The starting design is a nanobody that sits against a DUF3303 domain-containing protein from Micrococcaceae.

Target sequence: MKYILVLQWSVNSEDDYDELIAMEDLLEENFPGAHGFVDGHDFGTTEMNIFICSDLPLIAFQDAMTSLRSSTRWTDVKSAYRRADEDRYVVVWPKTLKAFSVS

Starting nanobody, numbered sequentially along the chain: QLQLVESGGGLVQPGGSLRLSCEASGFTFSILMMGWYRQAPGKQRELVAFIIFSGLAAYADSVKGRFTISRDNAKNTVYLQMNSLRPEDTAIYYCAADADVDPRDLTYWGKGTPVTVSS

This is the structural model for those sequences.
């Protein structure tokens, strides 16, 4: 698949890890296989991410938000995608976001 | 080629209602996110509401409870129902769509429809 879609949240405490895993599980259970698949996650001191491989990253983003609609965290997600062979991100959400990186 | 055509703008008194429509054409593969933005004179364009394919929606704080975004995927049309309008809602309202057609041009914009709320 040509793209990596990133869903990113701020980390406020170590308890956020359980929430990240719950969100990853929801995505793995509900994500349409034709649109992509969950590739994994990371959890840092300030940020946490879920990675989704896809050929259709904007459709995959919408599937992800739908899958996470029962979580309060879908409303504060930052999201961007890149080509798997490049480092430059294209911002998807929020529309006010000026820059995106994965540390 | 994707085209977005807004309609339904006009002059309305405070407390009144308007319904904006945006019809998308020339686009058949990806309907990712549809949204409404507005720009008042001398201000930056701001998000009003967005809606994804499944119908999940979010709103700017300034319009929550007064505006409702909806979509009719069979008609390729998105709507903005604006109730309890205030003078500060006066702006040009733009329909926008994000698509997987050209990664350089993520967001496509309509020409805008003017809304004036005045007593």
């Amino acid at each position: 698949m040509k793209y990596i879609l990133v869903l990113q949240w701020s980390v406020n405490s170590e308890d956020d890890y359980d929430e990240l895993i719950a969100m990853e599980d929801l995505l793995e259970e509900n994500f349409p296989g034709a649109h992509g698949f969950v590739d994994g996650h990371d959890f840092g001191t300030t940020e946490m991410n879920i990675f989704i491989c896809s050929d259709l990253p904007l459709i995959a983003f919408q599937d992800a938000m739908t899958s996470l609609r029962s979580s309060t965290r879908w409303t504060d997600v930052k999201s961007a995608y890149r080509r798997a062979d490049e480092d430059r991100y294209v911002v998807v959400w929020p529309k006010t976001l000026k820059a995106f990186s994965v540390s | 080629q994707l085209q977005l055509v807004e309609s339904g703008g006009g002059l309305v008194q405070p407390g009144g209602s308007l319904r904006l429509s945006c019809e998308a054409s020339g686009f058949t593969f990806s309907i990712l996110m549809m949204g409404w933005y507005r720009q008042a004179p001398g201000k930056q364009r701001e998000l009003v509401a967005f809606i994804i394919f499944s119908g999940l929606a979010a709103y700017a704080d300034s319009v929550k409870g007064r505006f409702t975004i909806s979509r009719d995927n069979a008609k390729n049309t998105v709507y903005l129902q604006m109730n309890s309008l205030r003078p500060e809602d006066t702006a040009i309202y733009y329909c926008a769509a994000d698509a997987d057609v050209d990664p350089r041009d993520l967001t496509y914009w309509g020409k805008g429809t003017p809304v004036t709320v005045s007593s």

The binder's CDR1 and CDR2 loops lie along a target helix bearing Gln62, Met65 and Thr66, while binder Met33, Leu47 and Phe50 gather around target Trp93. CDR3 reaches target Leu58 and Lys95. All structures and effects on binding described here are computed predictions, not laboratory measurements. Each variant is made from and compared with the baseline, the best design so far.

Asp98Gly + Pro103Ser changes CDR3, where Asp98 forms a salt bridge with target Lys95 and Pro103 grazes target Tyr81. The variant ranks far worse and cannot be placed reliably on the target. Loss of the charge pair is a plausible cause, although both mutations could also loosen the loop.

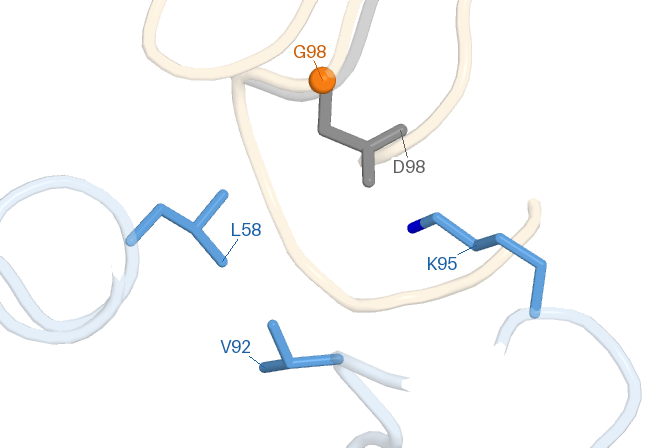
Asp98Gly is overlaid on the baseline pose near target Leu58, Val92 and Lys95, with the old side chain gray, the new one orange and target residues blue. Throughout, dashed lines are the polar contacts of just the one model drawn; a bond that most other predictions lack is treated as absent in the text.

In Ile31Leu + Phe50Tyr, the original isoleucine hydrogen-bonds through its backbone to target Gln62, and the phenylalanine rests on target Trp93. Predicted binding is essentially unchanged, and the baseline stays. Leu31 lies against target Ile59 instead, while Tyr50 keeps Trp93 and adds target Lys95. Both mutations preserve side-chain character, which may be why they are tolerated.

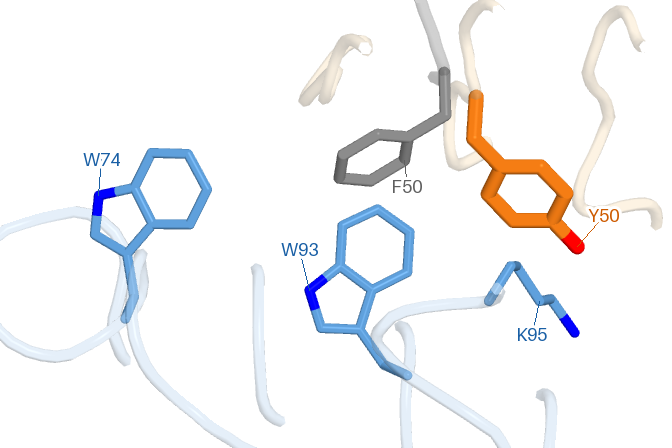
Phe50Tyr is shown with target Trp74, Trp93 and Lys95.

Asp105Trp replaces a CDR3 residue that has no persistent contact with the target. The result is a far poorer predicted binder. No dependable pose emerges to explain this, though the loop in its present form may struggle to position so large a ring.

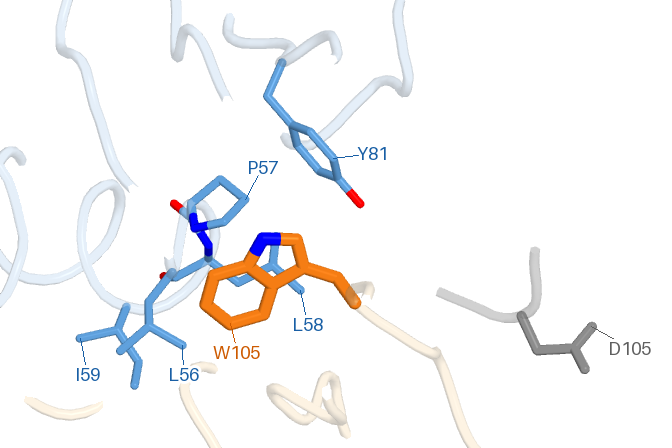
Asp105Trp is overlaid on the baseline pose near target Leu56, Leu58 and Tyr81.

Phe53Leu alters a CDR2 residue that leans on target Gln62 and hydrogen-bonds to it through the backbone. The mutation is predicted to weaken binding, and the binder's placement becomes uncertain. The ring may help steady this particular interface.

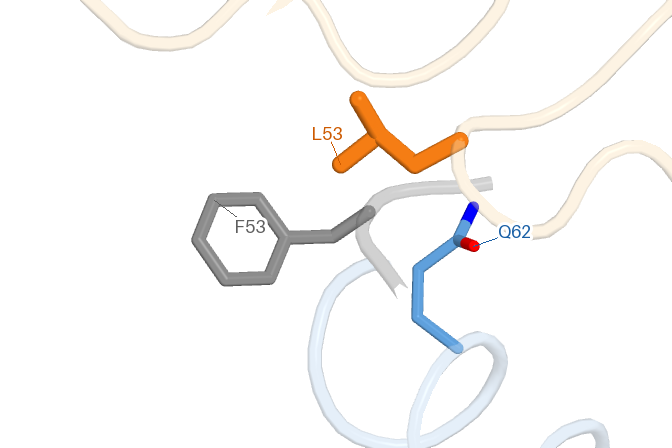
Phe53Leu appears beside target Gln62.

Phe53Tyr + Asp100His changes that same residue along with Asp100, which touches target Leu58 and hydrogen-bonds to its backbone. This variant ranks worse and has no well-defined pose. Histidine may be unable to reproduce the aspartate's hydrogen bond, but its effect cannot be separated from the tyrosine's.

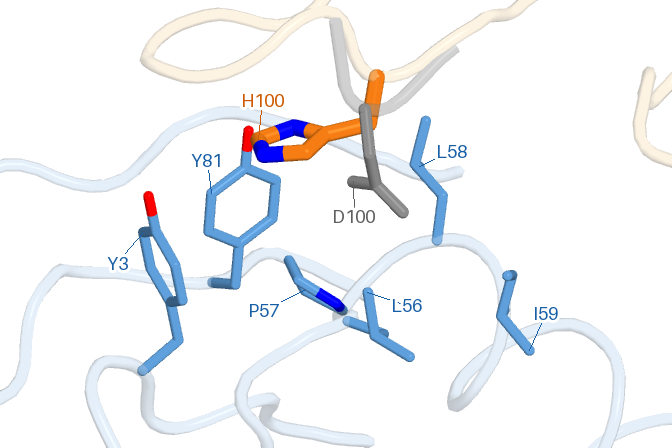
Asp100His is shown near target Pro57, Leu58 and Ile59.

Leu32Tyr + Ile52Asn replaces two aliphatic residues facing the helix: Leu32 on target Leu58 and Gln62, and Ile52 on target Gln62 and Met65. Binding is predicted to weaken sharply. The resulting geometry is unreliable, but extra bulk at one position and a polar amide at the other could each disturb the packing.

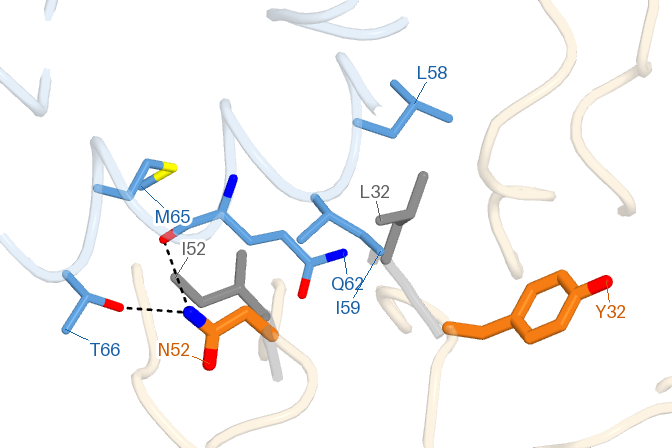
Leu32Tyr and Ile52Asn are drawn with target Leu58, Gln62 and Met65.

Ala99Gly + Leu106Trp involves two neighbours of target Leu58, which Ala99 brushes and Leu106 contacts more fully. The pair ranks far worse, with no convincing placement. Glycine may make CDR3 too mobile here, or tryptophan may overfill the leucine's space.

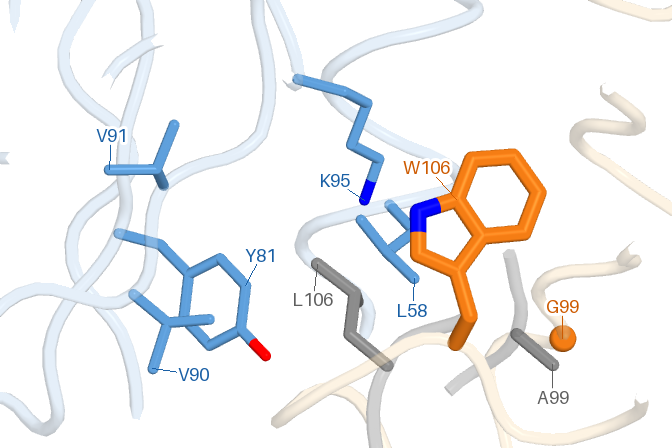
Ala99Gly and Leu106Trp appear with target Leu58, Tyr81, Val90 and Val91.

Ile52Tyr + Asp100Tyr puts rings in place of the isoleucine on target Gln62 and Met65 and the aspartate bonded to the backbone of target Leu58. This is a much poorer predicted binder, and its pose is unresolved. Crowding against the helix and loss of the hydrogen bond are both possible causes.

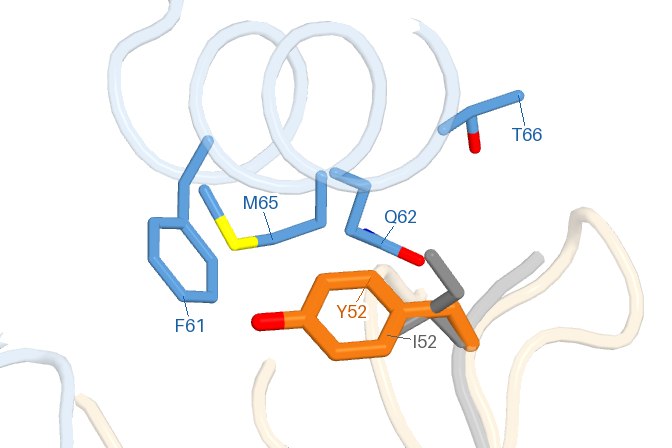
Ile52Tyr is overlaid on the baseline pose beside target Phe61, Gln62, Met65 and Thr66.

Ser54Ile + Leu106Pro changes residues that touch target Thr66 and Leu58, respectively. The variant ranks far worse and yields no trustworthy complex. Both variants that replace Leu106 fare badly, suggesting that the leucine matters, although each carries a second mutation.

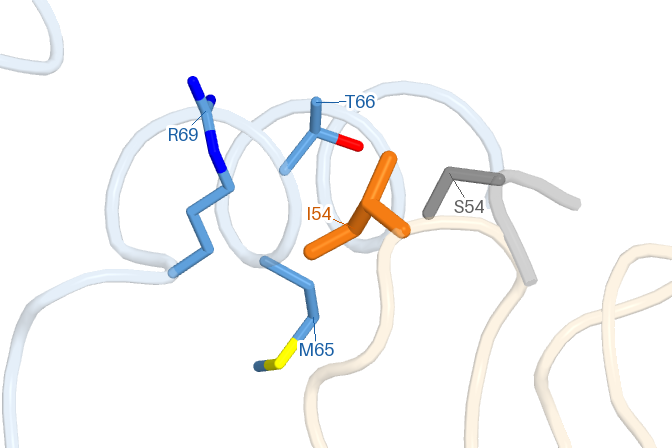
Ser54Ile is shown with target Met65, Thr66 and Arg69.

In Phe29Tyr + Ile52Met, the phenylalanine has no lasting target contact, while the isoleucine sits on target Gln62 and Met65. The combination is predicted to weaken binding. Tyr29 remains unengaged, Met52 meets target Phe61, Met65 and Trp93, and binder Pro103 picks up target Tyr3. These contacts do not explain the decline, though position 52 may prefer a stiffer, branched side chain.

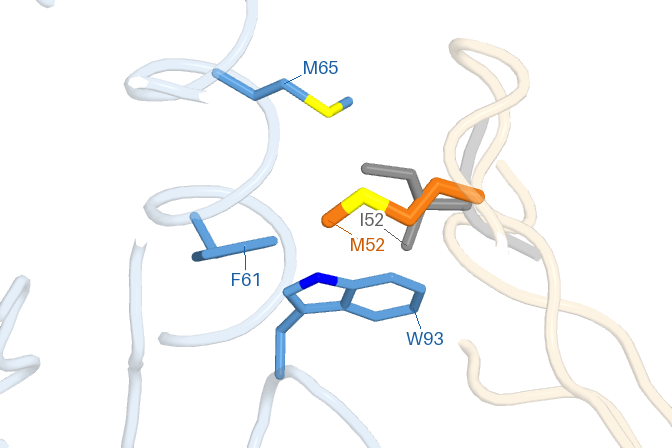
Ile52Met is drawn with target Phe61, Met65 and Trp93, with the earlier binder superposed on the new pose.

Leu32Ile + Ala58Asp reshapes the side chain on target Leu58 and Gln62 and adds a charge at a CDR2 position with no regular partner. The variant ranks better and becomes the baseline. Ile32 keeps the leucine's contacts and adds target Ile59. Binder Asp58 nestles against target Trp93, Pro94 and Thr96, hydrogen-bonding to the backbone of Lys95 and Thr96 and to the Thr96 side chain. A carboxylate is a good acceptor for backbone amides and hydroxyls, so it plausibly anchors this target loop, although neither mutation is tested alone.

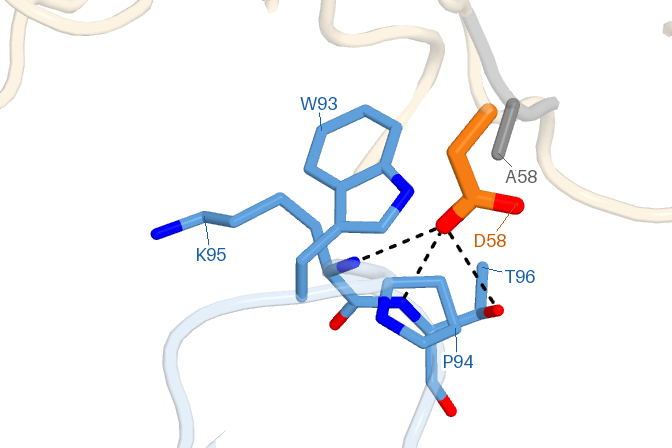
Ala58Asp appears with target Trp93, Pro94, Lys95 and Thr96, with the earlier binder superposed on the new pose.

Pro103Gly removes a CDR3 proline that now only skims target Tyr3. It is predicted to strengthen binding and is carried forward. Gly103 itself hardly reaches target Leu56, and binder Asp100 loses its contact with that residue. However, binder Asp105 now lies against target Leu58 and hydrogen-bonds to target Tyr81. The benefit is probably indirect, with a freer backbone letting nearby residues settle onto the target.

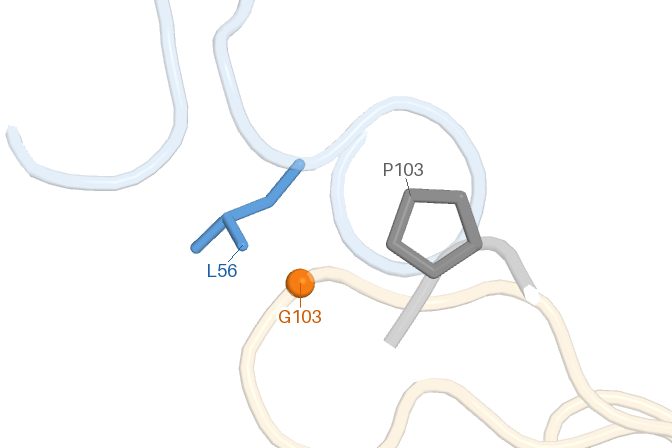
Pro103Gly is shown near target Leu56, with the earlier binder superposed on the new pose.

Phe53Leu + Asp105Trp replaces the ring on target Gln62 and the aspartate now engaging target Leu58 and Tyr81. The variant is a better predicted binder and becomes the baseline, even though each mutation alone sets the starting design back. Leu53 makes only glancing contact with Gln62, whereas Trp105 spreads across target Leu58, Tyr81, Val90, Val91 and Val92. This hydrophobic patch suits an indole ring, and the mutations already in place, perhaps Gly103 especially, may let the ring reach it.

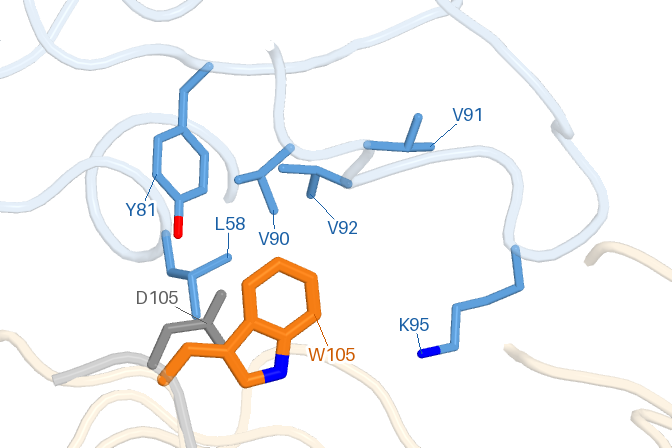
Asp105Trp is drawn with target Leu58, Tyr81, Val90, Val91 and Val92.

Ile31His changes a CDR1 residue that by now scarcely meets target Gln62. It ranks about the same and is not kept. His31 contacts target Ile59 and Gln62 and hydrogen-bonds to target Asp63, and the backbones of binder Ile32 and Leu53 bond to Gln62. Meanwhile, Ile32 loses its packing against target Leu58 and Gln62, and binder Met33 trades target Lys95 for Phe61. Gains and losses appear to cancel.

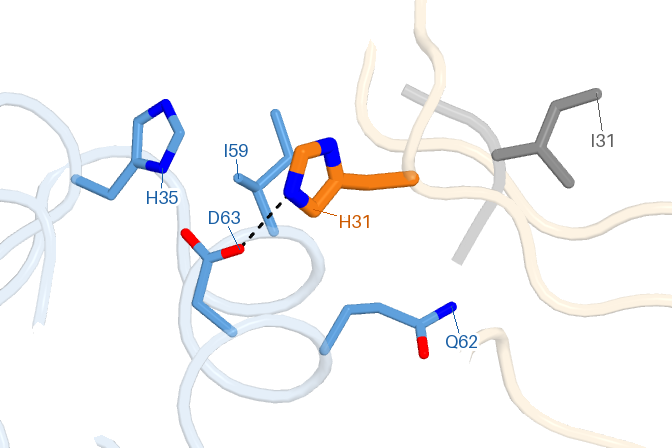
Ile31His appears with target Ile59, Gln62 and Asp63, with the earlier binder superposed on the new pose.

Phe50Leu + Leu53Phe exchanges residue types between position 50, resting on target Trp93 and Lys95, and position 53, lightly touching target Gln62. The outcome is a poorer predicted binder with a different pose. Leu50 now faces target Leu58, Ile59 and Gln62, while Phe53 takes over Trp93 and Lys95. The shift suggests that this part of the target favors an aromatic partner.

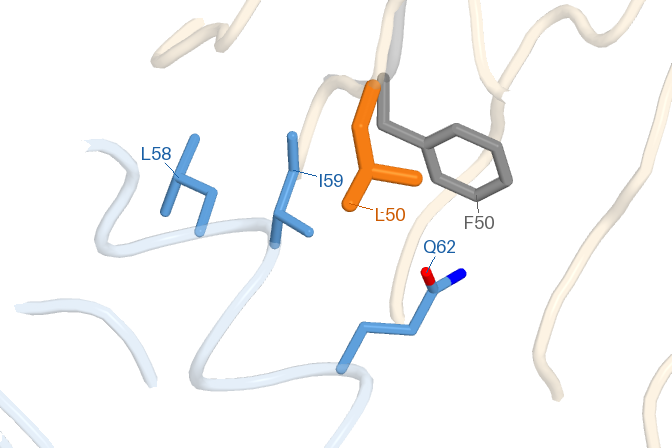
Phe50Leu is shown with target Leu58, Ile59 and Gln62, with the earlier binder superposed on the new pose.

Phe50Leu alone replaces the ring on target Trp93 and Lys95 while leaving binder Leu53 in place. It is predicted to weaken binding greatly. Leu50 retains Lys95 but not Trp93, and binder Leu47 loses target Thr96. New hydrogen bonds from binder Ser30 and Ser54 to target Gln62 and Trp74, respectively, do not compensate, nor does contact between binder Asp100 and target Leu58. Aromatic packing against Trp93 therefore seems central.

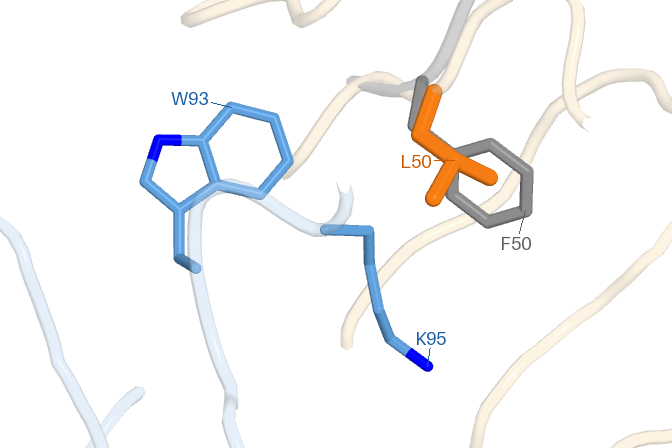
Phe50Leu is drawn beside target Trp93 and Lys95.

The best design overall carries Leu32Ile + Phe53Leu + Ala58Asp + Pro103Gly + Asp105Trp. It ranks far better than the start, and its interface is modelled with confidence.

Final sequence: QLQLVESGGGLVQPGGSLRLSCEASGFTFSIIMMGWYRQAPGKQRELVAFIILSGLADYADSVKGRFTISRDNAKNTVYLQMNSLRPEDTAIYYCAADADVDGRWLTYWGKGTPVTVSS

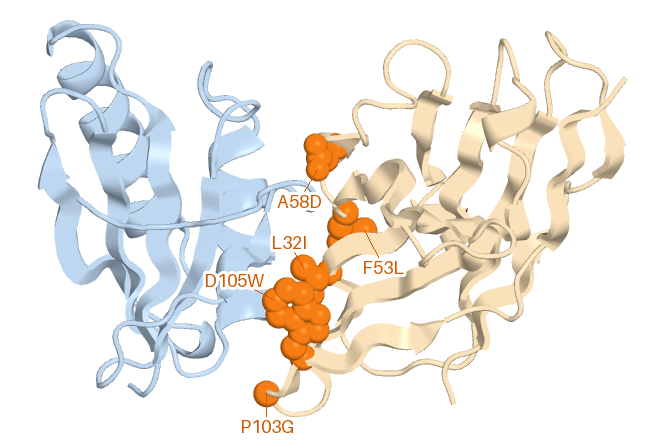
The whole final complex shows the target in pale blue and the binder in pale orange, with side chains that differ from the start as orange spheres.

The predictions favor a binder that covers this target's hydrophobic surfaces and secures the loop around target Lys95 with polar contacts. That means an aromatic ring at binder position 50 against target Trp93, an aspartate at 58 bonded to target Lys95 and Thr96, and probably the salt bridge from binder Asp98 to Lys95. Branched aliphatic residues at binder positions 32 and 52 suit the helix. In CDR3, glycine is favored at 103, and in its company tryptophan at 105 can cover the patch formed by target Leu58, Tyr81 and Val90 to Val92. Binder position 31 is tolerant, and the preference at 53 depends on context.

The predictions argue against removing the ring at binder position 50 or adding Trp105 alone to the starting design. They also discourage replacing binder Ile52, Asp98, Asp100 or Leu106, although that evidence comes only from paired mutations.